# Reading a Helical Binder Against a Signal Transduction Protein, Edit by Edit

The binder covers a surface of mixed character on its target, where greasy leucines and a cysteine lie beside acidic residues. The target is a signal transduction protein from Enterobacteriaceae, and the binder is an 82-residue minibinder that meets it with two helices. Structures and outcomes alike were computed here, not measured, so whether any design really binds is unknown.

Target sequence: MHYHFIAEPMRDTTDKLLGVEMLARFTSETVHPLHADSIISAWSSEQKRNFMLEQIRLIAEKRNWFENNNLLCTLSLIDEMALLAIGDPVIKSALHSMPFIALELSERFLSNTVCLNNLLINSLSDGPNALWLGDLGSGSIGASPLVCGRFDVVKMDRDFFLSQVEKTIFPVLIKNIRGYCERVVVEGIDTTHLIEEVCTAGVWAMQGEIFPSVTFSEVDALLLPRFCH

Starting binder sequence: SSGLTAKDRRLIRDARLAYRDLKEEIKTLKQTLRDVLAGLVGDMSPEERREAAKYLRAQIAKSYRAMKLILEIIRNPYAEAQ

Structure prediction before any mutation:
Amino acid sequence: MHYHFIAEPMRDTTDKLLGVEMLARFTSETVHPLHADSIISAWSSEQKRNFMLEQIRLIAEKRNWFENNNLLCTLSLIDEMALLAIGDPVIKSALHSMPFIALELSERFLSNTVCLNNLLINSLSDGPNALWLGDLGSGSIGASPLVCGRFDVVKMDRDFFLSQVEKTIFPVLIKNIRGYCERVVVEGIDTTHLIEEVCTAGVWAMQGEIFPSVTFSEVDALLLPRFCH
Amino acid sequence: SSGLTAKDRRLIRDARLAYRDLKEEIKTLKQTLRDVLAGLVGDMSPEERREAAKYLRAQIAKSYRAMKLILEIIRNPYAEAQ
Repeated sequence: MHYHFIAEPMRDTTDKLLGVEMLARFTSETVHPLHADSIISAWSSEQKRNFMLEQIRLIAEKRNWFENNNLLCTLSLIDEMALLAIGDPVIKSALHSMPFIALELSERFLSNTVCLNNLLINSLSDGPNALWLGDLGSGSIGASPLVCGRFDVVKMDRDFFLSQVEKTIFPVLIKNIRGYCERVVVEGIDTTHLIEEVCTAGVWAMQGEIFPSVTFSEVDALLLPRFCH
Repeated sequence: SSGLTAKDRRLIRDARLAYRDLKEEIKTLKQTLRDVLAGLVGDMSPEERREAAKYLRAQIAKSYRAMKLILEIIRNPYAEAQ
């Protein structure tokens, strides 16, 4: 399966770039669009390790840009990757050398790895990289005491966010989530009419198609005026 | 840093607990797989049984891979020490 890496921007409520999410974009003429996680999950442990090393190398090539501009880069940990981040000496050392990398664990992933969750959360939160909870509202953990106060940022699941954003209770929902984690990210901002609802509710940052992605090697272009609103 | 810190001891403790819990989970998954293959789990078509068995075998393999990585953490807590 062929893929390339993109940088998806995260912008705050004033349109300031806060960072990017590193994503693999899979392209195949013989396969319907698939979720990247499903494709990666089918790989061997060595393939997943090599994929992590490739991500880290690309991020390291842009280290000065991230550091000089005080920008974050989020990296998703799925399957064996979470344990490699804790225990693989090459990967752990590289992540620790780049504290602008934030490590993301999804609620769905944590719901499926209950035996590992104390190990993962304790070890990763003790390290120098920020720890993010992704896809809030997609799993059974929710506002569990396990996650309370343990994550620096929480990202709402796209479908859950979109189902709630235009309801009158949405600001109360955001306030409740902020009780567990002050910084909330939403995705699926594909049109401008959602921006006011999100800003009024006190969301920290936004992702969506109105904030175009770039190929990861071109990540420094995201600070150019043509990407600002 | 060098040496075993309080954080290192917590890492080893959490890793040992995760290892133990995965070992128990594998026992449960293996029993469920045997029950599926023996026709003791609901009314399954031959295709549904095949898919359930495939899923369970994949989960067992994933748990073993996790246990291998956890064992390395327990044995070498300083592997990337700085």

In the starting model, helix 1 of the binder ran along the target's C115, L116 and L119, with K7 and R10 reaching target D126. Helix 2 covered target E80, L83, L84, I86 and G87. There, binder K62 and R65 formed salt bridges with target D79 and E80, while L69, I70 and I73 supplied greasy contacts.

## Round 1: A15->L and D21->E

Both edits were in helix 1. A15 had rested against target L119, and D21 against target C115. The double edit was superior to the starting design by the score, and it became the current lead. L15 kept the L119 contact. E21 now touched T113, V114 and C115 and hydrogen-bonded to the backbone of V114, C115 and L116. The binder also shifted, losing its contacts with D126. Glutamate's extra length over aspartate probably helped it reach this stretch, though the two edits were not separated.

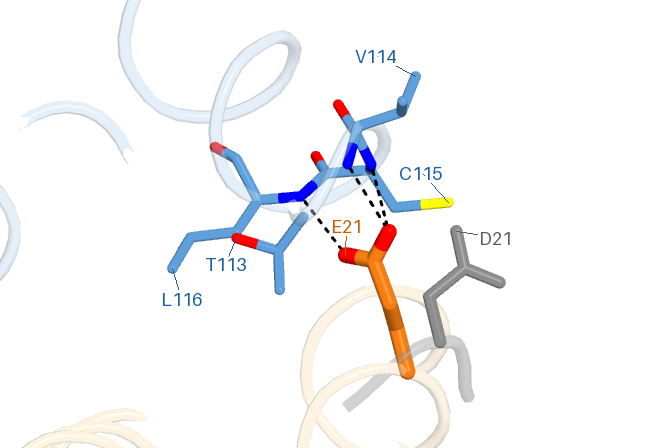
Close-up of D21->E, with the old side chain in gray, the new one in orange and target residues T113, V114, C115 and L116 in blue. Dashes in these pictures mark polar contacts in a single prediction; some don't hold up in repeat predictions, and the text doesn't count them.

## Round 2: L15->F, E21->A, E25->A and I73->P

L15 touched target L119, and E21 held the T113 to L116 stretch. E25 only grazed T113, while I73 in helix 2 sat against L83 and G87. Computed binding went down sharply, and the current lead stayed. The model gave no trustworthy placement, so new contacts cannot be read. Proline tends to disrupt helices, which may have contributed, but four edits share the result.

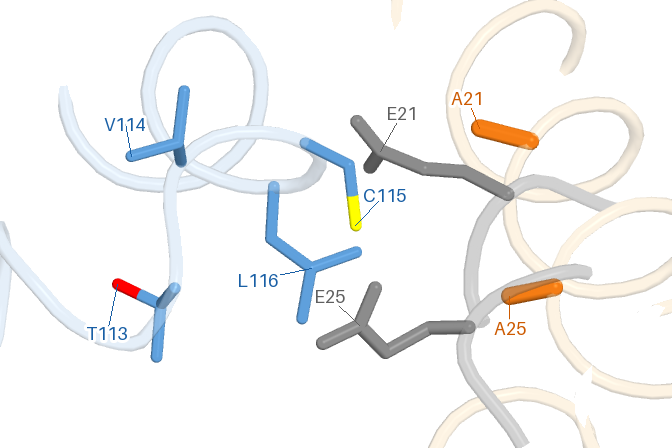
Close-up of E21->A and E25->A near target residues T113, V114, C115 and L116.

## Round 3: E25->Y, Q59->E, A66->K and R75->A

E25 grazed target T113 and A66 grazed L83; Q59 and R75 had no lasting contact. The set was predicted to bind better, and all four edits were carried into the current lead. Y25 lay against S111, N112 and T113, and E59 hydrogen-bonded to S111. K66 touched D79, E80 and L83 and also hydrogen-bonded to S111. A75 still met nothing. A positive lysine plausibly suits the neighborhood of acidic D79 and E80, but the credit belongs to the set.

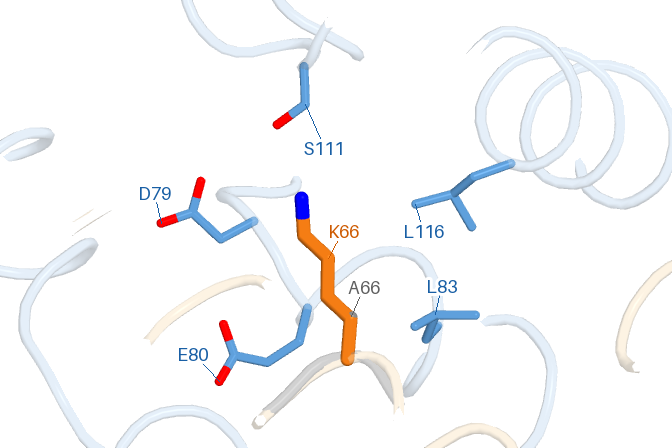
Close-up of A66->K near target residues D79, E80, L83, S111 and L116.

## Round 4: T32->E and E51->A

Neither residue, T32 in helix 1 or E51 in helix 2, had a steady contact with the target. The predicted effect was close to nil, and the current lead stayed. The replacements touched nothing either, which fits positions away from the interface.

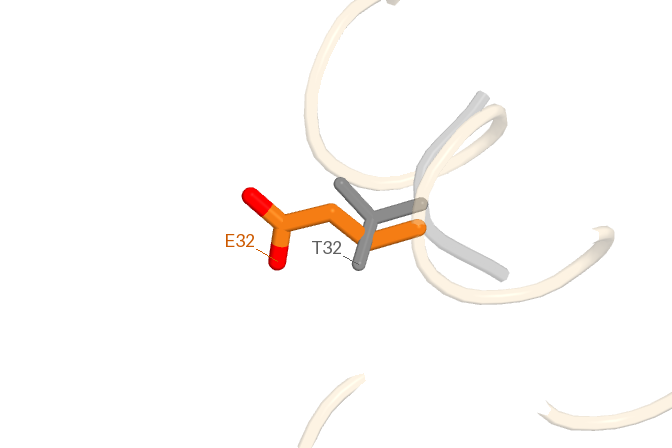
Close-up of T32->E, with no target residue close enough to be drawn.

## Round 5: L11->F, L15->Y, L22->F and R65->Q

L11 lightly touched target I86, L119 and S123; L15 met L119 and L22 met L116. R65 formed a salt bridge with E80, hydrogen-bonded to the backbone of S41 and touched S44, despite K48's like charge nearby. The variant was far inferior by the score, so the current lead stayed. Y15 and F22 kept their main contacts, but Q65 was left with a hydrogen bond to S45. Neutral glutamine cannot form the salt bridge with E80, a likely part of the loss.

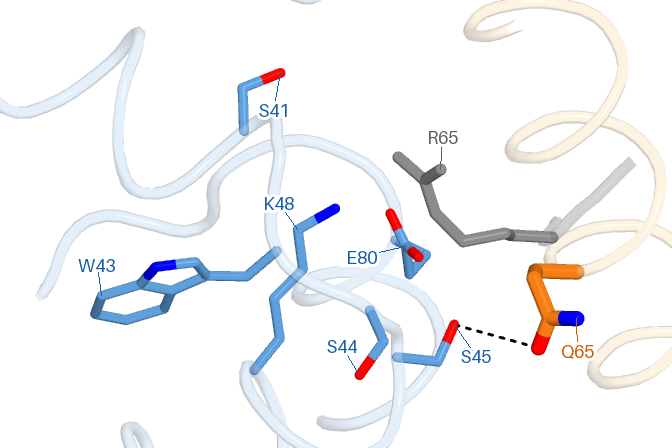
Close-up of R65->Q near target residues S41, W43, S44, S45, K48 and E80.

## Round 6: A18->L, R65->N, L69->N and I73->V

A18 sat against target L116, R65 held E80 and the S41 backbone, L69 covered E80, L83 and L84, and I73 met L83 and G87. This combination was predicted to bind much worse, leaving the current lead in place. Its modelled position was too uncertain to interpret. Polar asparagine is probably a poor substitute for leucine beside L83 and L84, though no single edit can be blamed.

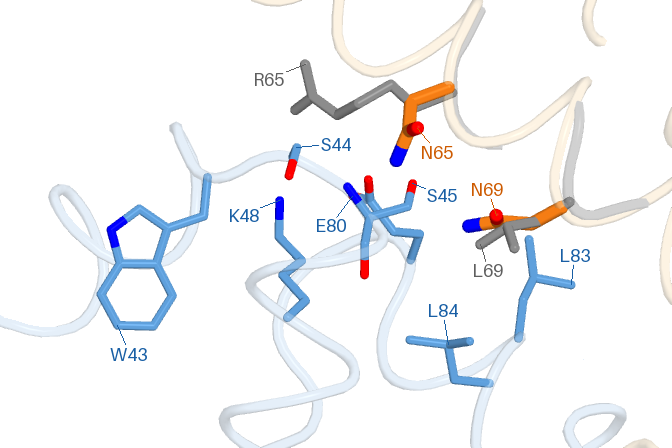
Close-up of R65->N and L69->N, laid onto the earlier design's pose, near target residues W43, S44, S45, K48, E80, L83 and L84.

## Round 7: L17->I and E59->N

L17 lightly touched target C115, and E59 hydrogen-bonded to S111. Computed binding hardly moved, and the current lead stayed. I17 made fuller contact with C115, and L11 gained I86, while N59 merely brushed S111. Small gains may have offset the lost hydrogen bond.

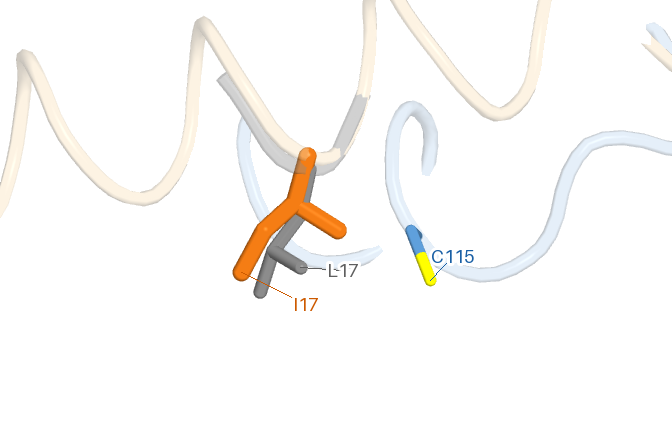
Close-up of L17->I near target residue C115.

## Round 8: T32->E and K54->A

T32->E returned, now with K54->A in helix 2; neither original residue had a steady target contact. By the score, the variant was level with the current lead, which stayed. No new contact appeared, as expected for residues facing away from the target.

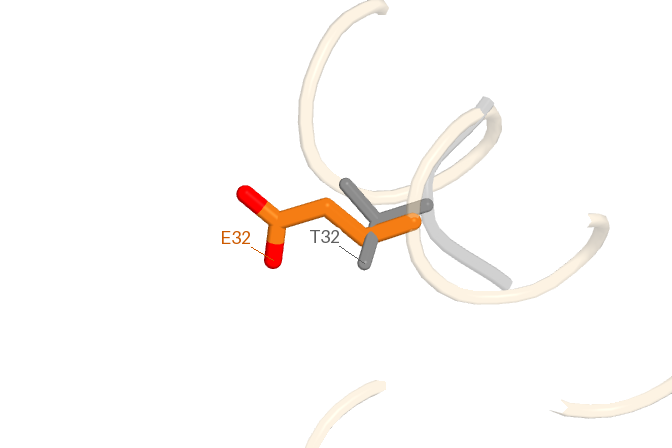
Close-up of T32->E in this pairing, with no target residue close enough to be drawn.

## Round 9: E21->Q, L22->Y, Y25->L and L69->D

E21 held the target's T113 to L116 stretch, L22 met L116, Y25 covered S111, N112 and T113, and L69 covered E80, L83 and L84. The predicted effect was strongly negative, and the current lead stayed. No reliable placement emerged. Aspartate at 69 would put a negative charge near greasy L83 and L84 and acidic E80, a plausible but unisolated problem.

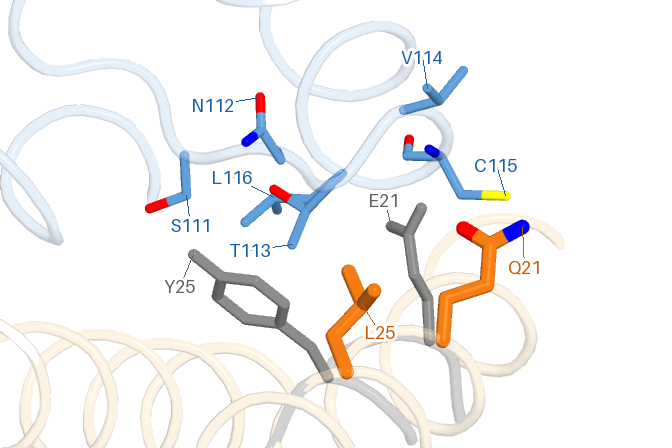
Close-up of E21->Q and Y25->L, laid onto the earlier design's pose, near target residues S111, N112, T113, V114, C115 and L116.

## Round 10: K68->P and P77->T

K68 lay in helix 2 and P77 in the loop after it, both without steady target contact. Even so, the pair was predicted to bind worse, and the current lead stayed. Neither new residue touched the target, but contacts changed elsewhere. A18 lost L116, and E21 lost T113 and its hydrogen bond to the V114 backbone. Y25 gained a hydrogen bond to the N112 backbone, K66 reached L116, and binder E72 came near like-charged target D88. Proline's tendency to disturb a helix may explain these indirect changes.

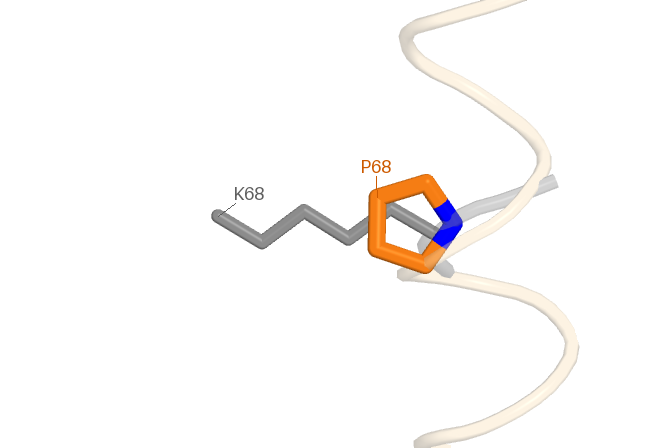
Close-up of K68->P, with no target residue close enough to be drawn.

## Round 11: A18->E and K62->F

A18 sat against target L116, while K62 touched D79 and formed a salt bridge with it. Computed binding fell steeply, and the current lead stayed. The model offered no dependable position for either new side chain. Phenylalanine has no charge to pair with D79, which may account for some of the drop.

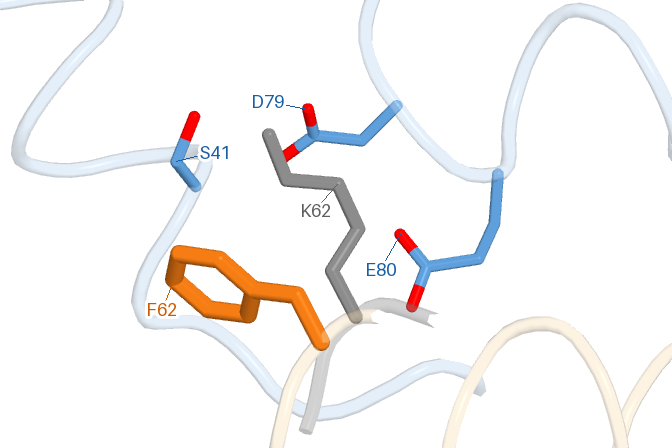
Close-up of K62->F near target residues S41, D79 and E80.

## Round 12: E21->D, Y25->F, E59->Q and P77->I

E21 held the T113 to L116 stretch of the target, Y25 covered S111, N112 and T113, and E59 hydrogen-bonded to S111; P77 touched nothing. The variant was inferior by the score, and the current lead stayed. D21 only grazed C115, and F25, Q59 and I77 had no steady contact. K62 gained a hydrogen bond to S41, but A18 lost L116. Aspartate's shorter reach probably explains the thinner contact at 21.

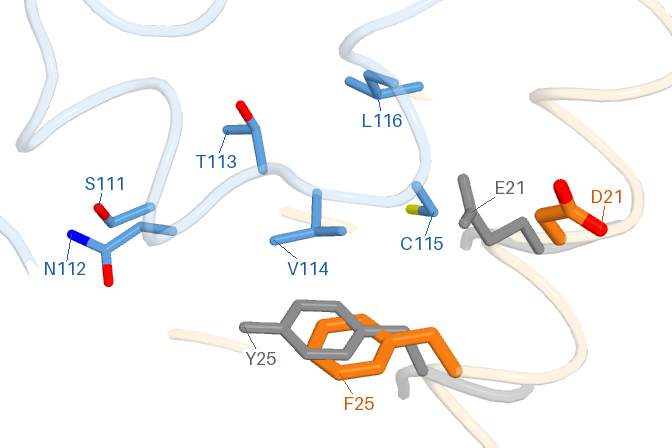
Close-up of E21->D and Y25->F near target residues S111, N112, T113, V114, C115 and L116.

## Round 13: K7->L, L11->S, E21->K and E59->D

K7 had no steady contact, L11 lightly touched target I86, L119 and S123, E21 held T113 to L116, and E59 hydrogen-bonded to S111. The set was predicted to bind far worse, and the current lead stayed. The binder shifted: L7 met G87, S11 hydrogen-bonded to K92 and the I86 backbone, and R10 formed a salt bridge with D126. Meanwhile L15 lost L119, A18 lost L116, and K21 touched only L116. Reversing the charge at 21 probably cost the hydrogen bonds glutamate had made.

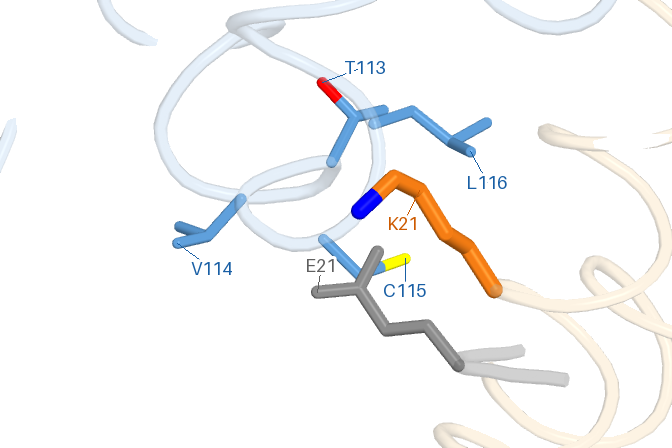
Close-up of E21->K near target residues T113, V114, C115 and L116.

## Round 14: L22->I and K66->Y

L22 met target L116, while K66 touched D79, E80 and L83 and hydrogen-bonded to S111. Computed binding went down by a large margin, and the current lead stayed. I22 kept L116, and Y66 kept D79, E80 and L83 and added L116, but the hydrogen bond to S111 was gone. K7 and R10 regained D126, while E21 lost part of its hold. Tyrosine lacks lysine's positive charge beside two acids, a possible factor.

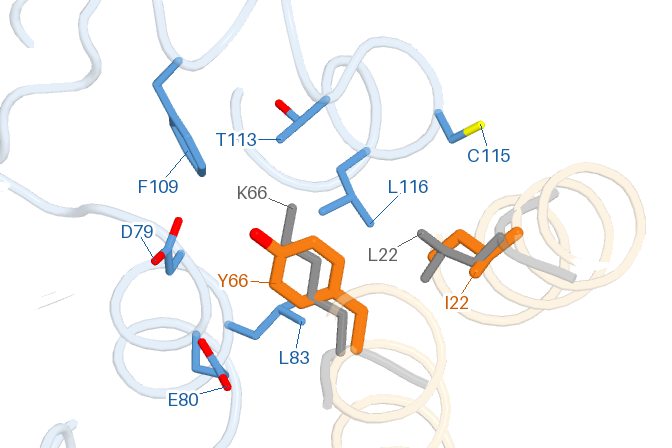
Close-up of K66->Y and L22->I near target residues D79, E80, L83, F109, T113, C115 and L116.

## Round 15: A18->L and L69->F

A18 sat against target L116, and L69 covered E80, L83 and L84. The predicted effect was heavily negative, so the current lead stayed. Again the placement could not be trusted. Both new side chains are bulkier, so crowding is possible, but the contacts cannot confirm it.

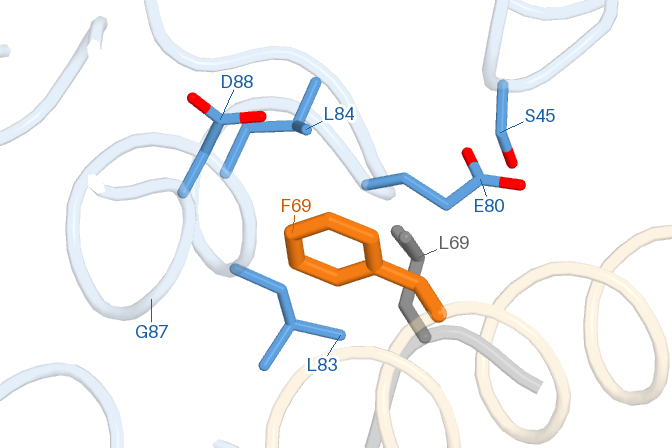
Close-up of L69->F near target residues S45, E80, L83, L84, G87 and D88.

## Round 16: K7->I and Y25->L

K7 had no steady contact, and Y25 covered target S111, N112 and T113. The pair was predicted to bind worse, and the current lead stayed. I7 still touched nothing, L25 just reached T113, and E59 lost its hydrogen bond to S111. L17 gained C115. Leucine lacks tyrosine's broad aromatic ring, which probably thinned the contact here.

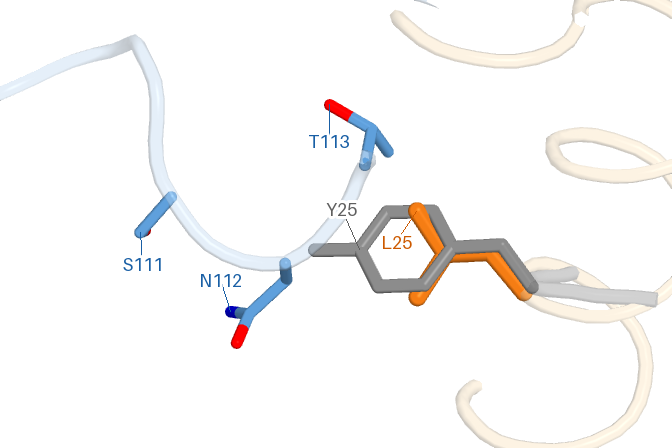
Close-up of Y25->L near target residues S111, N112 and T113.

## Round 17: L15->M and L22->F

L15 met target L119, and L22 met L116. The variant was far inferior by the score, and the current lead stayed. Yet M15 touched both L83 and L119, and F22 touched T113 and L116. K66 gained a salt bridge with D79, while Y25 lost S111 and E59 lost its hydrogen bond there. These contacts do not explain so large a drop.

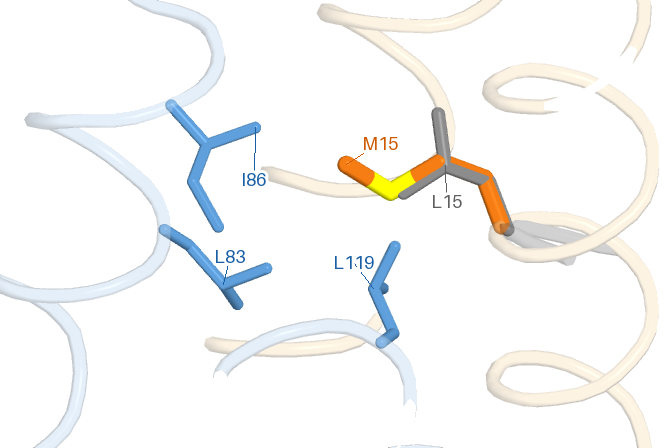
Close-up of L15->M near target residues L83, I86 and L119.

## The final design

The best design overall was the lead set in round 3, carrying A15->L, D21->E, E25->Y, Q59->E, A66->K and R75->A. It was predicted to bind far better than the starting design, with a confidently modelled interface.

Final binder sequence: SSGLTAKDRRLIRDLRLAYRELKEYIKTLKQTLRDVLAGLVGDMSPEERREAAKYLRAEIAKSYRKMKLILEIIANPYAEAQ

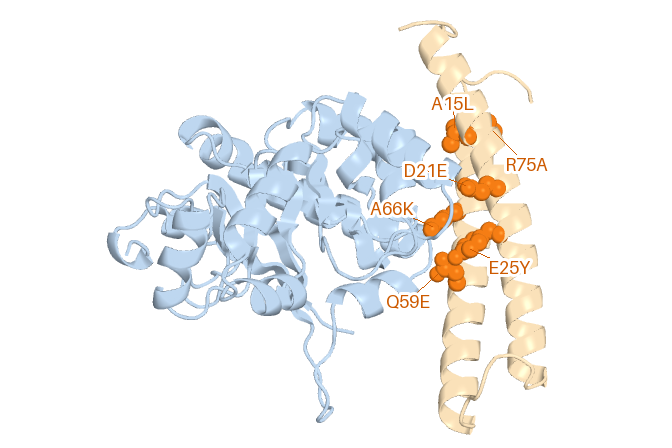
The whole final complex, with the target in pale blue, the binder in pale orange and the side chains that differ from the start as orange spheres.

## What this target wants from a binder

On helix 1, the predictions favor a glutamate at 21, long enough to hydrogen-bond along the target's V114 to L116 backbone. Every set that replaced it ranked lower. They also favor tyrosine at 25 against S111 to T113; sets with leucine or phenylalanine there did worse. Leucines at 15 and 22 and a small alanine at 18 suit the greasy strip of C115, L116 and L119.

On helix 2, the predictions favor positive side chains at 62, 65 and 66 near target D79 and E80, and leucine at 69 with isoleucines at 70 and 73 over L83, L84 and G87. Position 59 looks more tolerant: asparagine there, alongside L17->I, cost nothing visible.

The variants to avoid combined polar, charged or bulkier replacements at 69, loss of positive charge at 62, 65 or 66, or proline within helix 2. Because these edits came in groups, each warning is a lean, not a proof. Positions 32, 51 and 54, away from the target, appear free to vary.